# A minibinder on a Chloroflexota N-acetyltransferase domain-containing protein

The surface covered by the binder centered on a short helix of the target, an N-acetyltransferase domain-containing protein from Chloroflexota. The helix exposed hydrophobic side chains flanked by acidic ones, and beside it lay strands bearing aromatic and charged residues.

Target sequence: MSIPEDKITIRKAGLADVEDISALTDAAYAKYIPLIGRKPQPMTADYSLMVIEDTIWLLSVEDQLAGVLVLTYEPETLLIYSVAIRPEYQKQGFGRKLLAWAEAEALLAGYRSIRLYTNERFTYNIDLYRSLGYQETSREVLLNSILVHMSKKLE

Starting binder, 69 residues: ERVTLKQYRAMSDEERIEYMLEFIEKGGNISAYFRAQAEDEDDEDDDEESLLREIAPFYRAVRRRMARQ

Structure prediction before any mutation:
């Protein structure tokens, strides 16, 4: 609780934000490359297309972009495609704030559930999602690792 | 194998998805590729946002297939 709420803004991204989204995502996910031997999907995504087709939310602390939330509206549920926090802002609750934002957006859109997937080796993230009420629904093999699908029932 | 924007627009929906999937699997950046082709031709429907809106739904379908792999 170190940063006052009035210093934090969350807004929807546009095409002008694409370079900043890519740079922040690269910085936030770079630590996973040695762990899985390749870039995670968010580092290879085309954000010029995703800012149009999906919804991307930007969290700023004063004037500095601190976090990126990418949401995909599926027919029956909301997919959290990516939650990226700039390294110097990590472990300060901004990830939890963006996850709460995603859940509010899902409720606003009338969904009864929200979901995500993550690499099985990202154990800190899996533990975080479990603590927020997400439960594993399935696993699938991806190259030389396993994706863990998780879902949370809303309301 | 690379196609022009006109060739891509002549494809069926399934062909567009398959082409984009293969292009990305080979390391290509799909929006940059088609944006560069639009710059080579005319100024009519070359609006970057309009082009991106045209191809973005197929990218969403591609991402669903990639997530299933």
């Amino acid at each position: 609780m170190s940063i006052p709420e009035d210093k934090i803004t969350i807004r929807k991204a546009g095409l002008a934000d694409v370079e900043d989204i890519s740079a922040l995502t690269d910085a936030a996910y770079a630590k996973y490359i040695p762990l899985i031997g390749r870039k995670p999907q968010p580092m290879t995504a085309d954000y010029s297309l995703m800012v149009i087709e999906d919804t991307i939310w930007l969290l700023s602390v004063e004037d500095q972009l601190a976090g990126v939330l990418v949401l995909t509206y599926e027919p029956e549920t909301l997919l959290i495609y990516s939650v990226a926090i700039r390294p110097e802002y990590q472990k300060q609750g901004f990830g939890r704030k963006l996850l709460a934002w995603a859940e509010a957006e899902a409720l606003l859109a009338g969904y009864r559930s929200i979901r995500l997937y993550t690499n099985e080796r990202f154990t800190y993230n899996i533990d975080l999602y479990r603590s927020l009420g997400y439960q594993e629904t399935s696993r699938e093999v991806l190259l030389n690792s396993i994706l863990v699908h998780m879902s949370k029932k809303l309301e | 194998e690379r196609v022009t924007l006109k060739q891509y627009r002549a494809m069926s929906d399934e062909e567009r998805i398959e082409y984009m999937l293969e292009f990305i699997e080979k390391g290509g950046n799909i929006s940059a590729y088609f944006r560069a082709q639009a710059e080579d031709e005319d100024d009519e429907d070359d609006d970057e946002e309009s082009l991106l809106r045209e191809i973005a739904p197929f990218y969403r379908a591609v991402r669903r297939r990639m997530a299933r792999q």

The binder's third helix met the target at Asp46, Ser48 and Leu49, while its fourth ran from target Leu15 across Leu49, Met50 and Ile52 to Glu53 and Asp54. All structures and outcomes here were computed, and none was measured at the bench. Each trial changed residues of the parent, the best binder so far.

## Trial 1: asparagine 29 to serine, serine 31 to alanine, proline 57 to serine

The variant was a far poorer predicted binder, with no reliable placement on the target. Ser31 had hydrogen-bonded to target Asp46, Asn29 had grazed it, and Pro57 had rested on target Glu53. Alanine lacks a hydroxyl, a plausible cost, though any of the changes could have contributed.

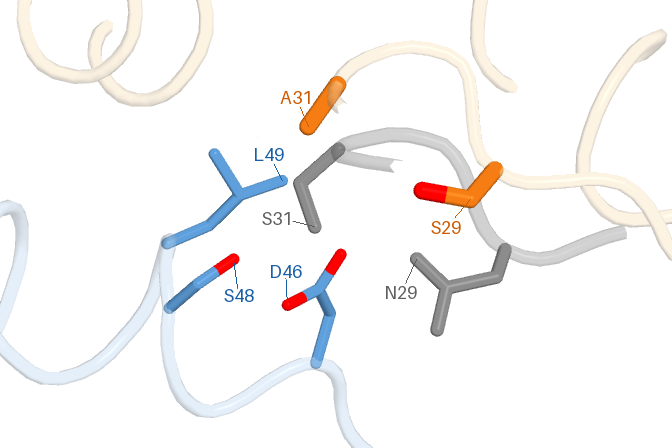
Serine 31 to alanine and asparagine 29 to serine by target Asp46, Ser48 and Leu49, with old side chains gray, new ones orange and target residues blue. The close-ups each come from a single predicted structure, whose polar contacts are dashed; the description keeps to bonds found in a majority of the models.

## Trial 2: isoleucine 30 to proline, isoleucine 55 to leucine, proline 57 to serine

This combination ranked worse, and its position was uncertain. Ile30 had brushed target Asp46 and Leu49, and Ile55 had packed against that leucine. Proline removes a backbone NH and leucine shifts the side-chain branch, either of which might have disturbed the fit, as might losing Pro57.

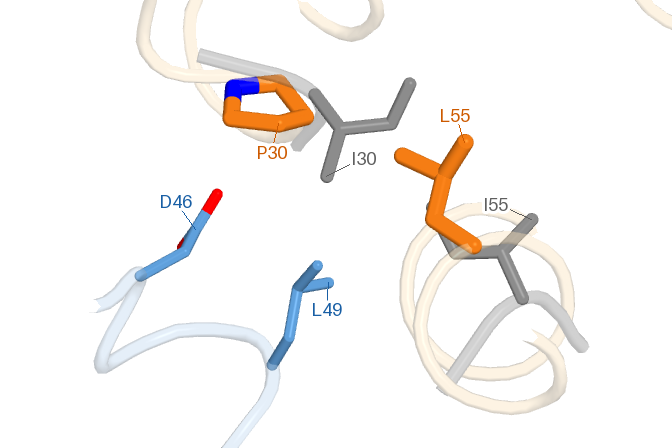
Isoleucine 30 to proline and isoleucine 55 to leucine by target Asp46 and Leu49.

## Trial 3: asparagine 29 to arginine, isoleucine 30 to methionine, tyrosine 59 to leucine

The design was predicted to bind far worse and found no dependable pose. Tyr59 had covered target Asp46, Leu49 and Met50 and hydrogen-bonded to the Asp46 backbone. Leucine cannot make that bond, making it a likelier cause than the changes at lightly engaged positions 29 and 30.

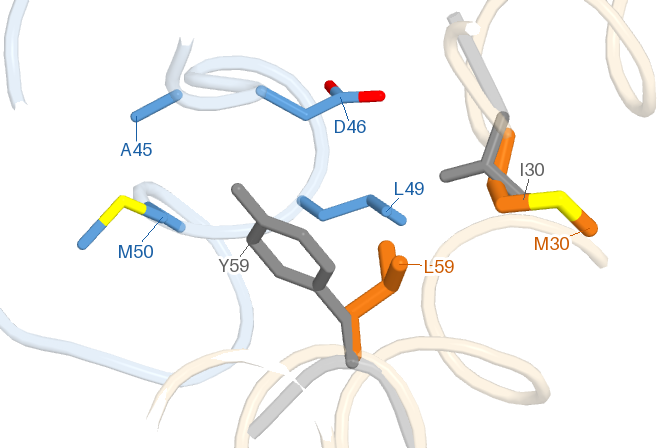
Tyrosine 59 to leucine and isoleucine 30 to methionine, overlaid on the parent's pose, by target Ala45, Asp46, Leu49 and Met50.

## Trial 4: isoleucine 30 to asparagine, arginine 53 to phenylalanine, alanine 56 to tyrosine

These changes were computed to be highly unfavorable, leaving the complex poorly defined. Ala56 had nestled against target Leu49, Ile52 and Glu53, where a ring probably lacked room. The variant also replaced Arg53, which had lain on target Ile52, and put a polar group near target Leu49.

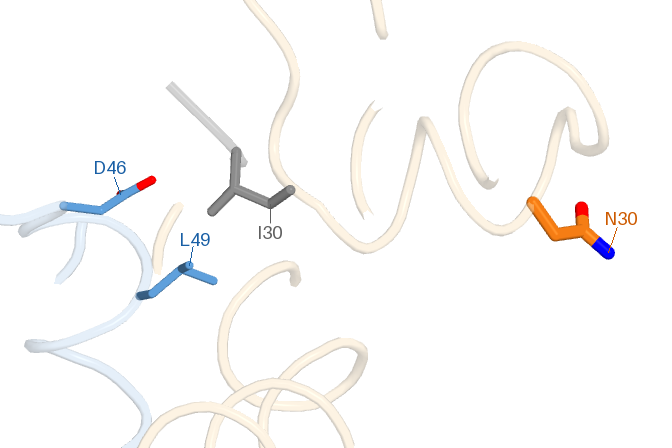
Isoleucine 30 to asparagine, overlaid on the parent's pose, by target Asp46 and Leu49.

## Trial 5: glutamate 49 to aspartate, alanine 56 to methionine

The pair was far inferior by the score, without a trustworthy pose. Glu49 had leaned on target Leu15, which the shorter aspartate might not reach. Methionine, though hydrophobic, may have crowded the space that Ala56 filled.

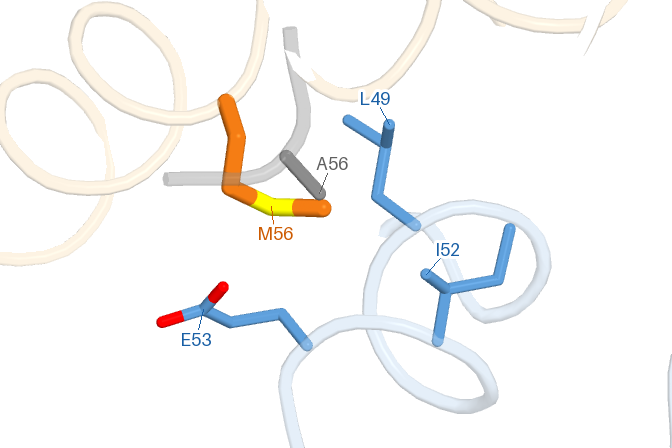
Alanine 56 to methionine by target Leu49, Ile52 and Glu53.

## Trial 6: glutamate 39 to alanine, arginine 60 to lysine

This design ranked better and became the parent. Like arginine, Lys60 packed on target Glu53 and hydrogen-bonded to the backbone of target Tyr73, but the salt bridge to Glu53 disappeared. Position 39 made no lasting contact in either form, so the contacts did not explain the gain.

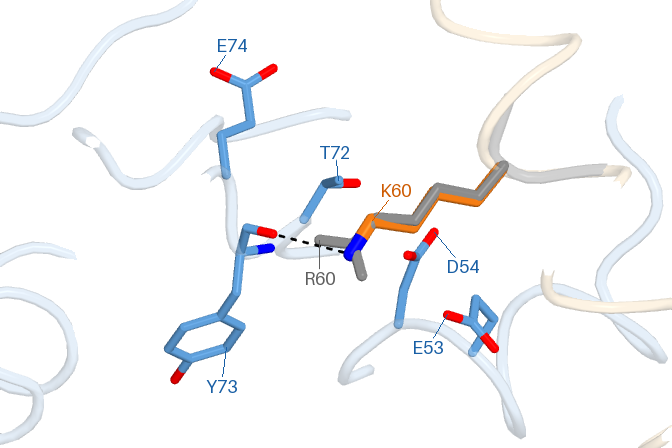
Arginine 60 to lysine by target Glu53, Asp54, Thr72, Tyr73 and Glu74.

## Trial 7: aspartate 42 to glycine, valine 62 to alanine, arginine 68 to tyrosine

The result was a better predicted binder, and all three changes were kept. Positions 42 and 62 stayed clear of the target, while Tyr68 grazed target Glu74 and Arg115 instead of Glu140. Elsewhere, Ile30 settled onto target Leu49 as Ser31 left it, and Ala56 lost target Ile52. These shifts offered no clear cause.

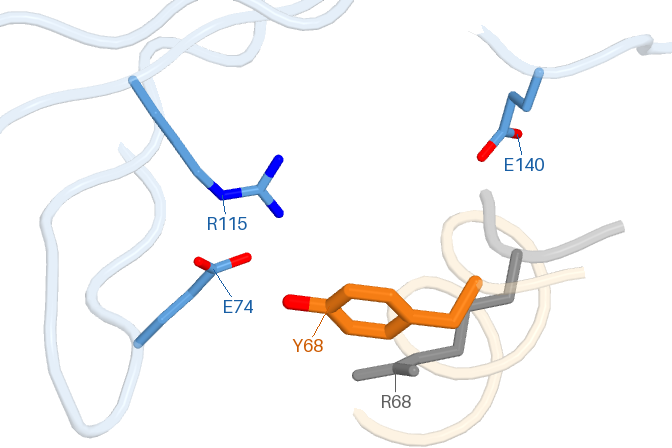
Arginine 68 to tyrosine by target Glu74, Arg115 and Glu140.

## Trial 8: serine 31 to leucine, proline 57 to asparagine, lysine 60 to arginine

The variant ranked far worse and could not be placed reliably. Arginine had been accommodated at position 60 before, so suspicion fell on the other changes. Leucine could not reproduce the serine hydroxyl's bonding to target Asp46, and asparagine removed the proline ring from target Glu53.

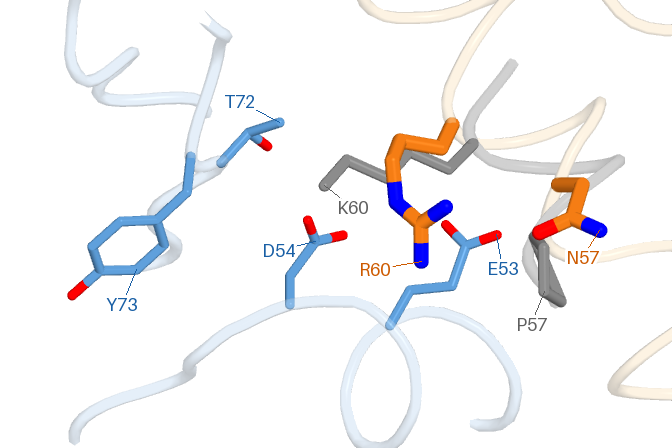
Lysine 60 to arginine and proline 57 to asparagine by target Glu53, Asp54, Thr72 and Tyr73.

## Trial 9: isoleucine 30 to tyrosine, arginine 35 to tyrosine, alanine 56 to valine

This set was predicted to bind much worse, and no convincing pose emerged. Ile30 and Ala56 had both packed on target Leu49, whereas Arg35 had only skimmed target Ser48. Even valine may have been too large at position 56, and its branching suits helices poorly, but the tyrosines were also suspect.

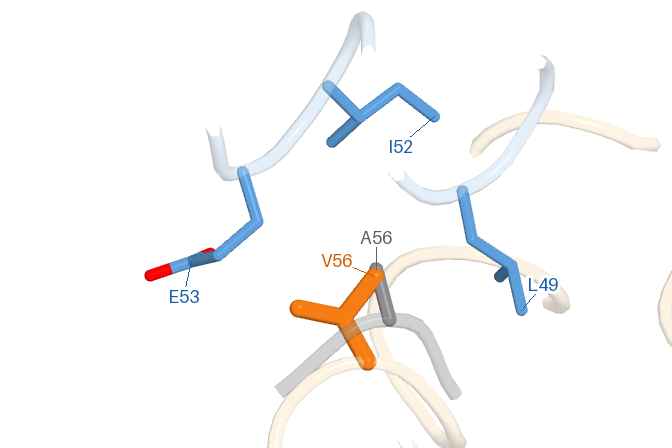
Alanine 56 to valine by target Leu49, Ile52 and Glu53.

## Trial 10: isoleucine 30 to arginine, arginine 53 to valine, proline 57 to tyrosine

The design was far inferior by the score, its placement unresolved. The old side chains had lain on target Leu49, Ile52 and Glu53, respectively. Arginine brought charge beside the leucine, valine shortened the reach toward the isoleucine, and tyrosine added bulk; their effects could not be separated.

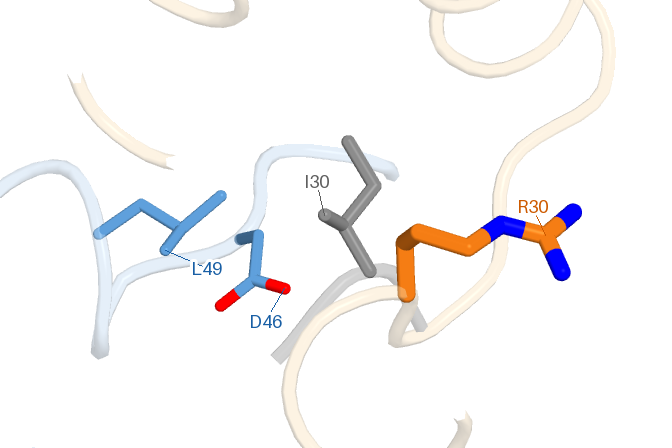
Isoleucine 30 to arginine by target Asp46 and Leu49.

## Trial 11: glutamate 22 to aspartate, aspartate 46 to glycine, alanine 67 to methionine

These changes were computed to be favorable and were carried forward. Ala67 had only just reached target Tyr117, Glu140 and His149, whereas the longer methionine packed on Tyr117. That contact plausibly helped, although binder positions 22 and 46, which had no steady contacts, may have acted indirectly.

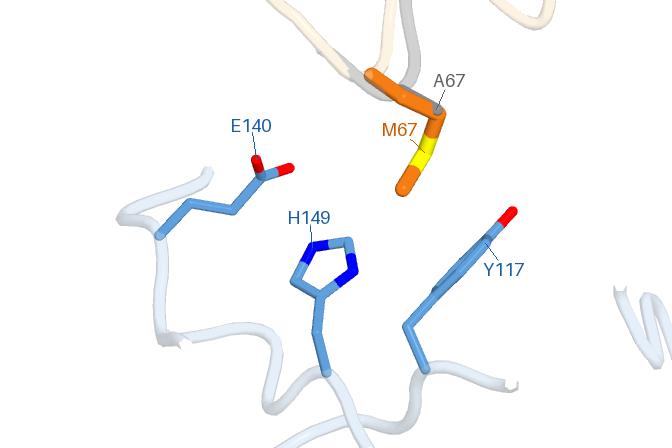
Alanine 67 to methionine by target Tyr117, Glu140 and His149.

## Trial 12: leucine 52 to tyrosine, arginine 64 to tryptophan, methionine 67 to histidine

The variant was superior by the score and replaced the parent. Tyr52 kept leucine's contacts with target Leu15, Leu49 and Ile52 and added Ser48. Trp64 packed on target Glu74, where arginine had merely brushed target Pro75. His67 both packed against and hydrogen-bonded to target Tyr117 and Glu140, a polar pair suited to its ring nitrogens.

Binder Met66 also gained target Leu142, while Arg35 lost a hydrogen bond to target Ser48. The broader coverage probably outweighed that loss, though no single change could be credited.

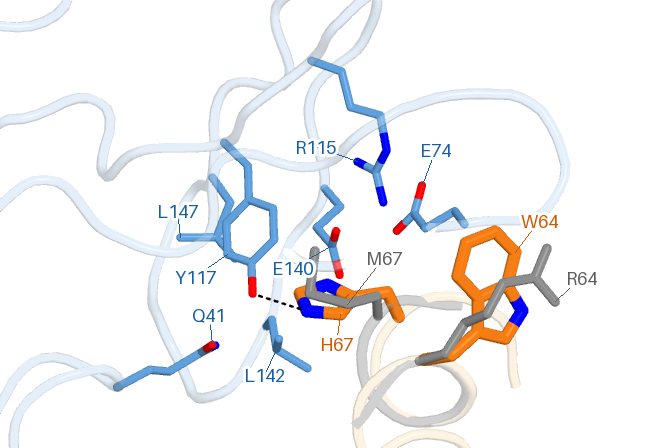
Methionine 67 to histidine and arginine 64 to tryptophan by target Gln41, Glu74, Arg115, Tyr117, Glu140, Leu142 and Leu147.

## Trial 13: isoleucine 30 to methionine, glutamate 49 to methionine

This pair made a poorer predicted binder. Met30 retained target Leu49 and added a backbone hydrogen bond to target Asp46. Met49 retained target Leu15 and reached target Ile52, which binder Arg53 relinquished. The new contact may simply have displaced an old one, but the cause of the decline remained unclear.

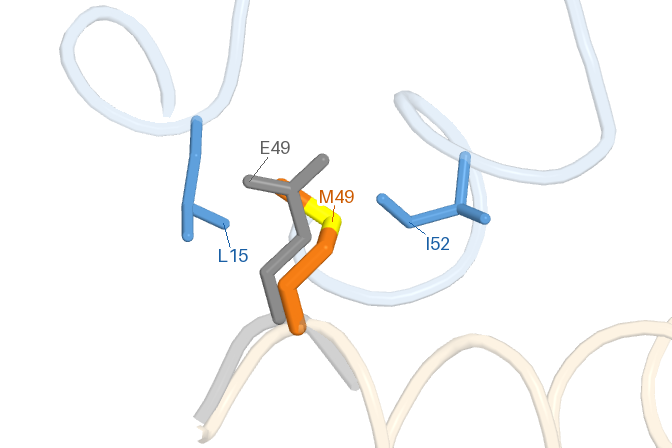
Glutamate 49 to methionine by target Leu15 and Ile52.

## Trial 14: isoleucine 30 to leucine, arginine 53 to glutamine, lysine 60 to phenylalanine

The design ranked far worse and lacked a credible pose. Phenylalanine could neither bond to the target's Tyr73 backbone nor complement its acidic Glu53, as lysine had. The other changes may also have loosened packing on target Leu49 and Ile52.

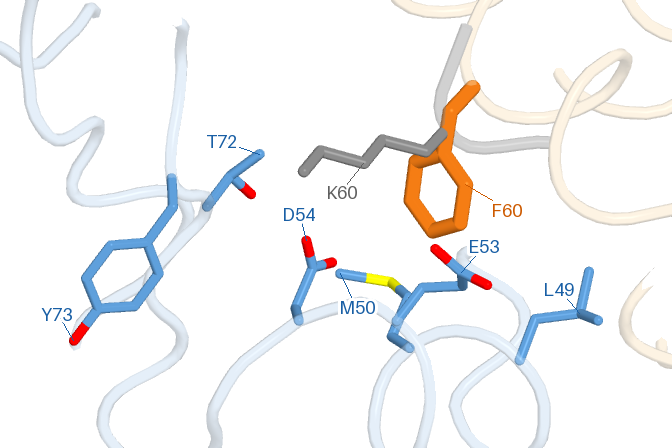
Lysine 60 to phenylalanine by target Leu49, Met50, Glu53, Asp54, Thr72 and Tyr73.

## Trial 15: asparagine 29 to arginine, tyrosine 59 to leucine, tryptophan 64 to histidine

This variant was predicted to bind far worse, with no settled placement. Leucine again removed the tyrosine's hydrogen bond to target Asp46, and histidine offered target Glu74 a smaller ring. As in trial 3, Arg29 accompanied Leu59, so the tyrosine's importance remained an inference.

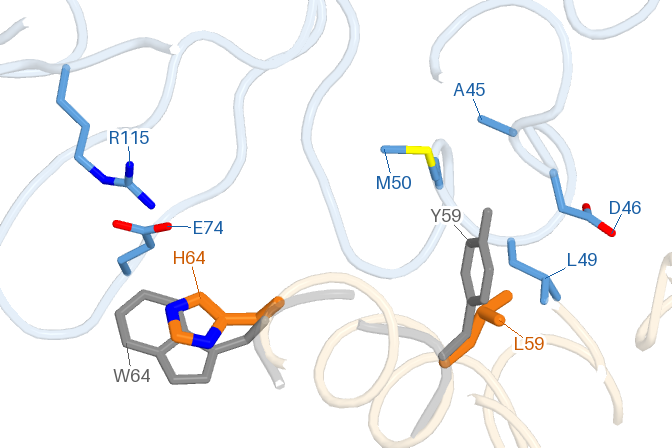
Tyrosine 59 to leucine and tryptophan 64 to histidine, overlaid on the parent's pose, by target Ala45, Asp46, Leu49, Met50, Glu74 and Arg115.

## Trial 16: asparagine 29 to serine, isoleucine 55 to alanine

The changes were computed to be unfavorable. Ser29 still grazed target Asp46, and Ala55 still touched target Leu49, though with less hydrophobic surface to offer. Ile30 gained a backbone hydrogen bond to Asp46, while Ser31 lost its contact with Leu49. Thinner packing around that leucine was a plausible cause.

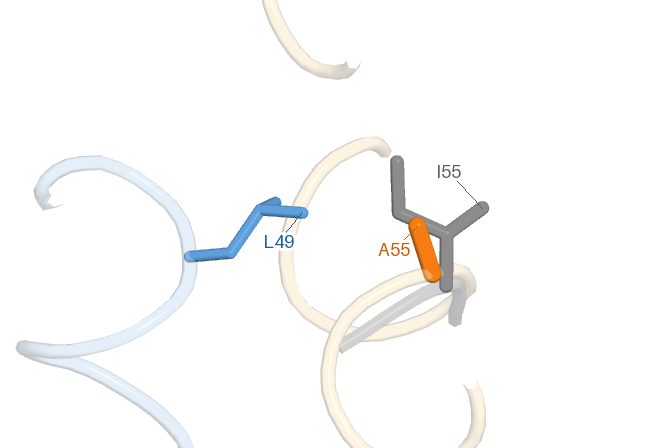
Isoleucine 55 to alanine by target Leu49.

## What the target wants from a binder

The best design came from trial 12 and included the changes of trials 6, 7 and 11. It ranked far better than the start, with a confidently predicted interface.

Final binder: ERVTLKQYRAMSDEERIEYMLDFIEKGGNISAYFRAQAADEGDEDGDEESLYREIAPFYKAARWRMHYQ

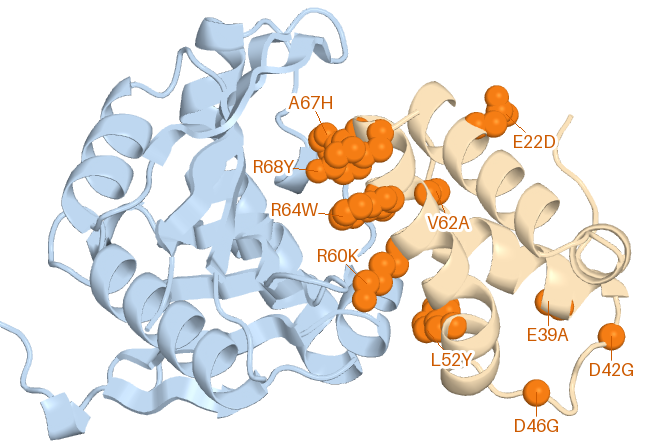
The final complex, with the target pale blue, the binder pale orange and side chains differing from the start as orange spheres.

The predictions favored enclosing target Leu49 with binder Ile30, Tyr52, Ile55, a small Ala56 and Tyr59, while Glu49 and Arg53 lay on target Leu15 and Ile52. The acidic flanks suited hydrogen-bond donors: Ser31 and Tyr59 at target Asp46, Lys60 beside target Glu53 and the Tyr73 backbone, and Arg63 in a salt bridge with target Asp54. Farther out, the preferred design placed Trp64 on target Glu74, Met66 on Leu142 and the polar ring of His67 against Tyr117 and Glu140.

The predictions disfavored designs that enlarged Ala56, replaced Pro57 or Ile30, shrank Ile55, or put nonpolar side chains at positions 31, 59 or 60. Because changes always came in groups, these preferences were inferred from patterns across trials.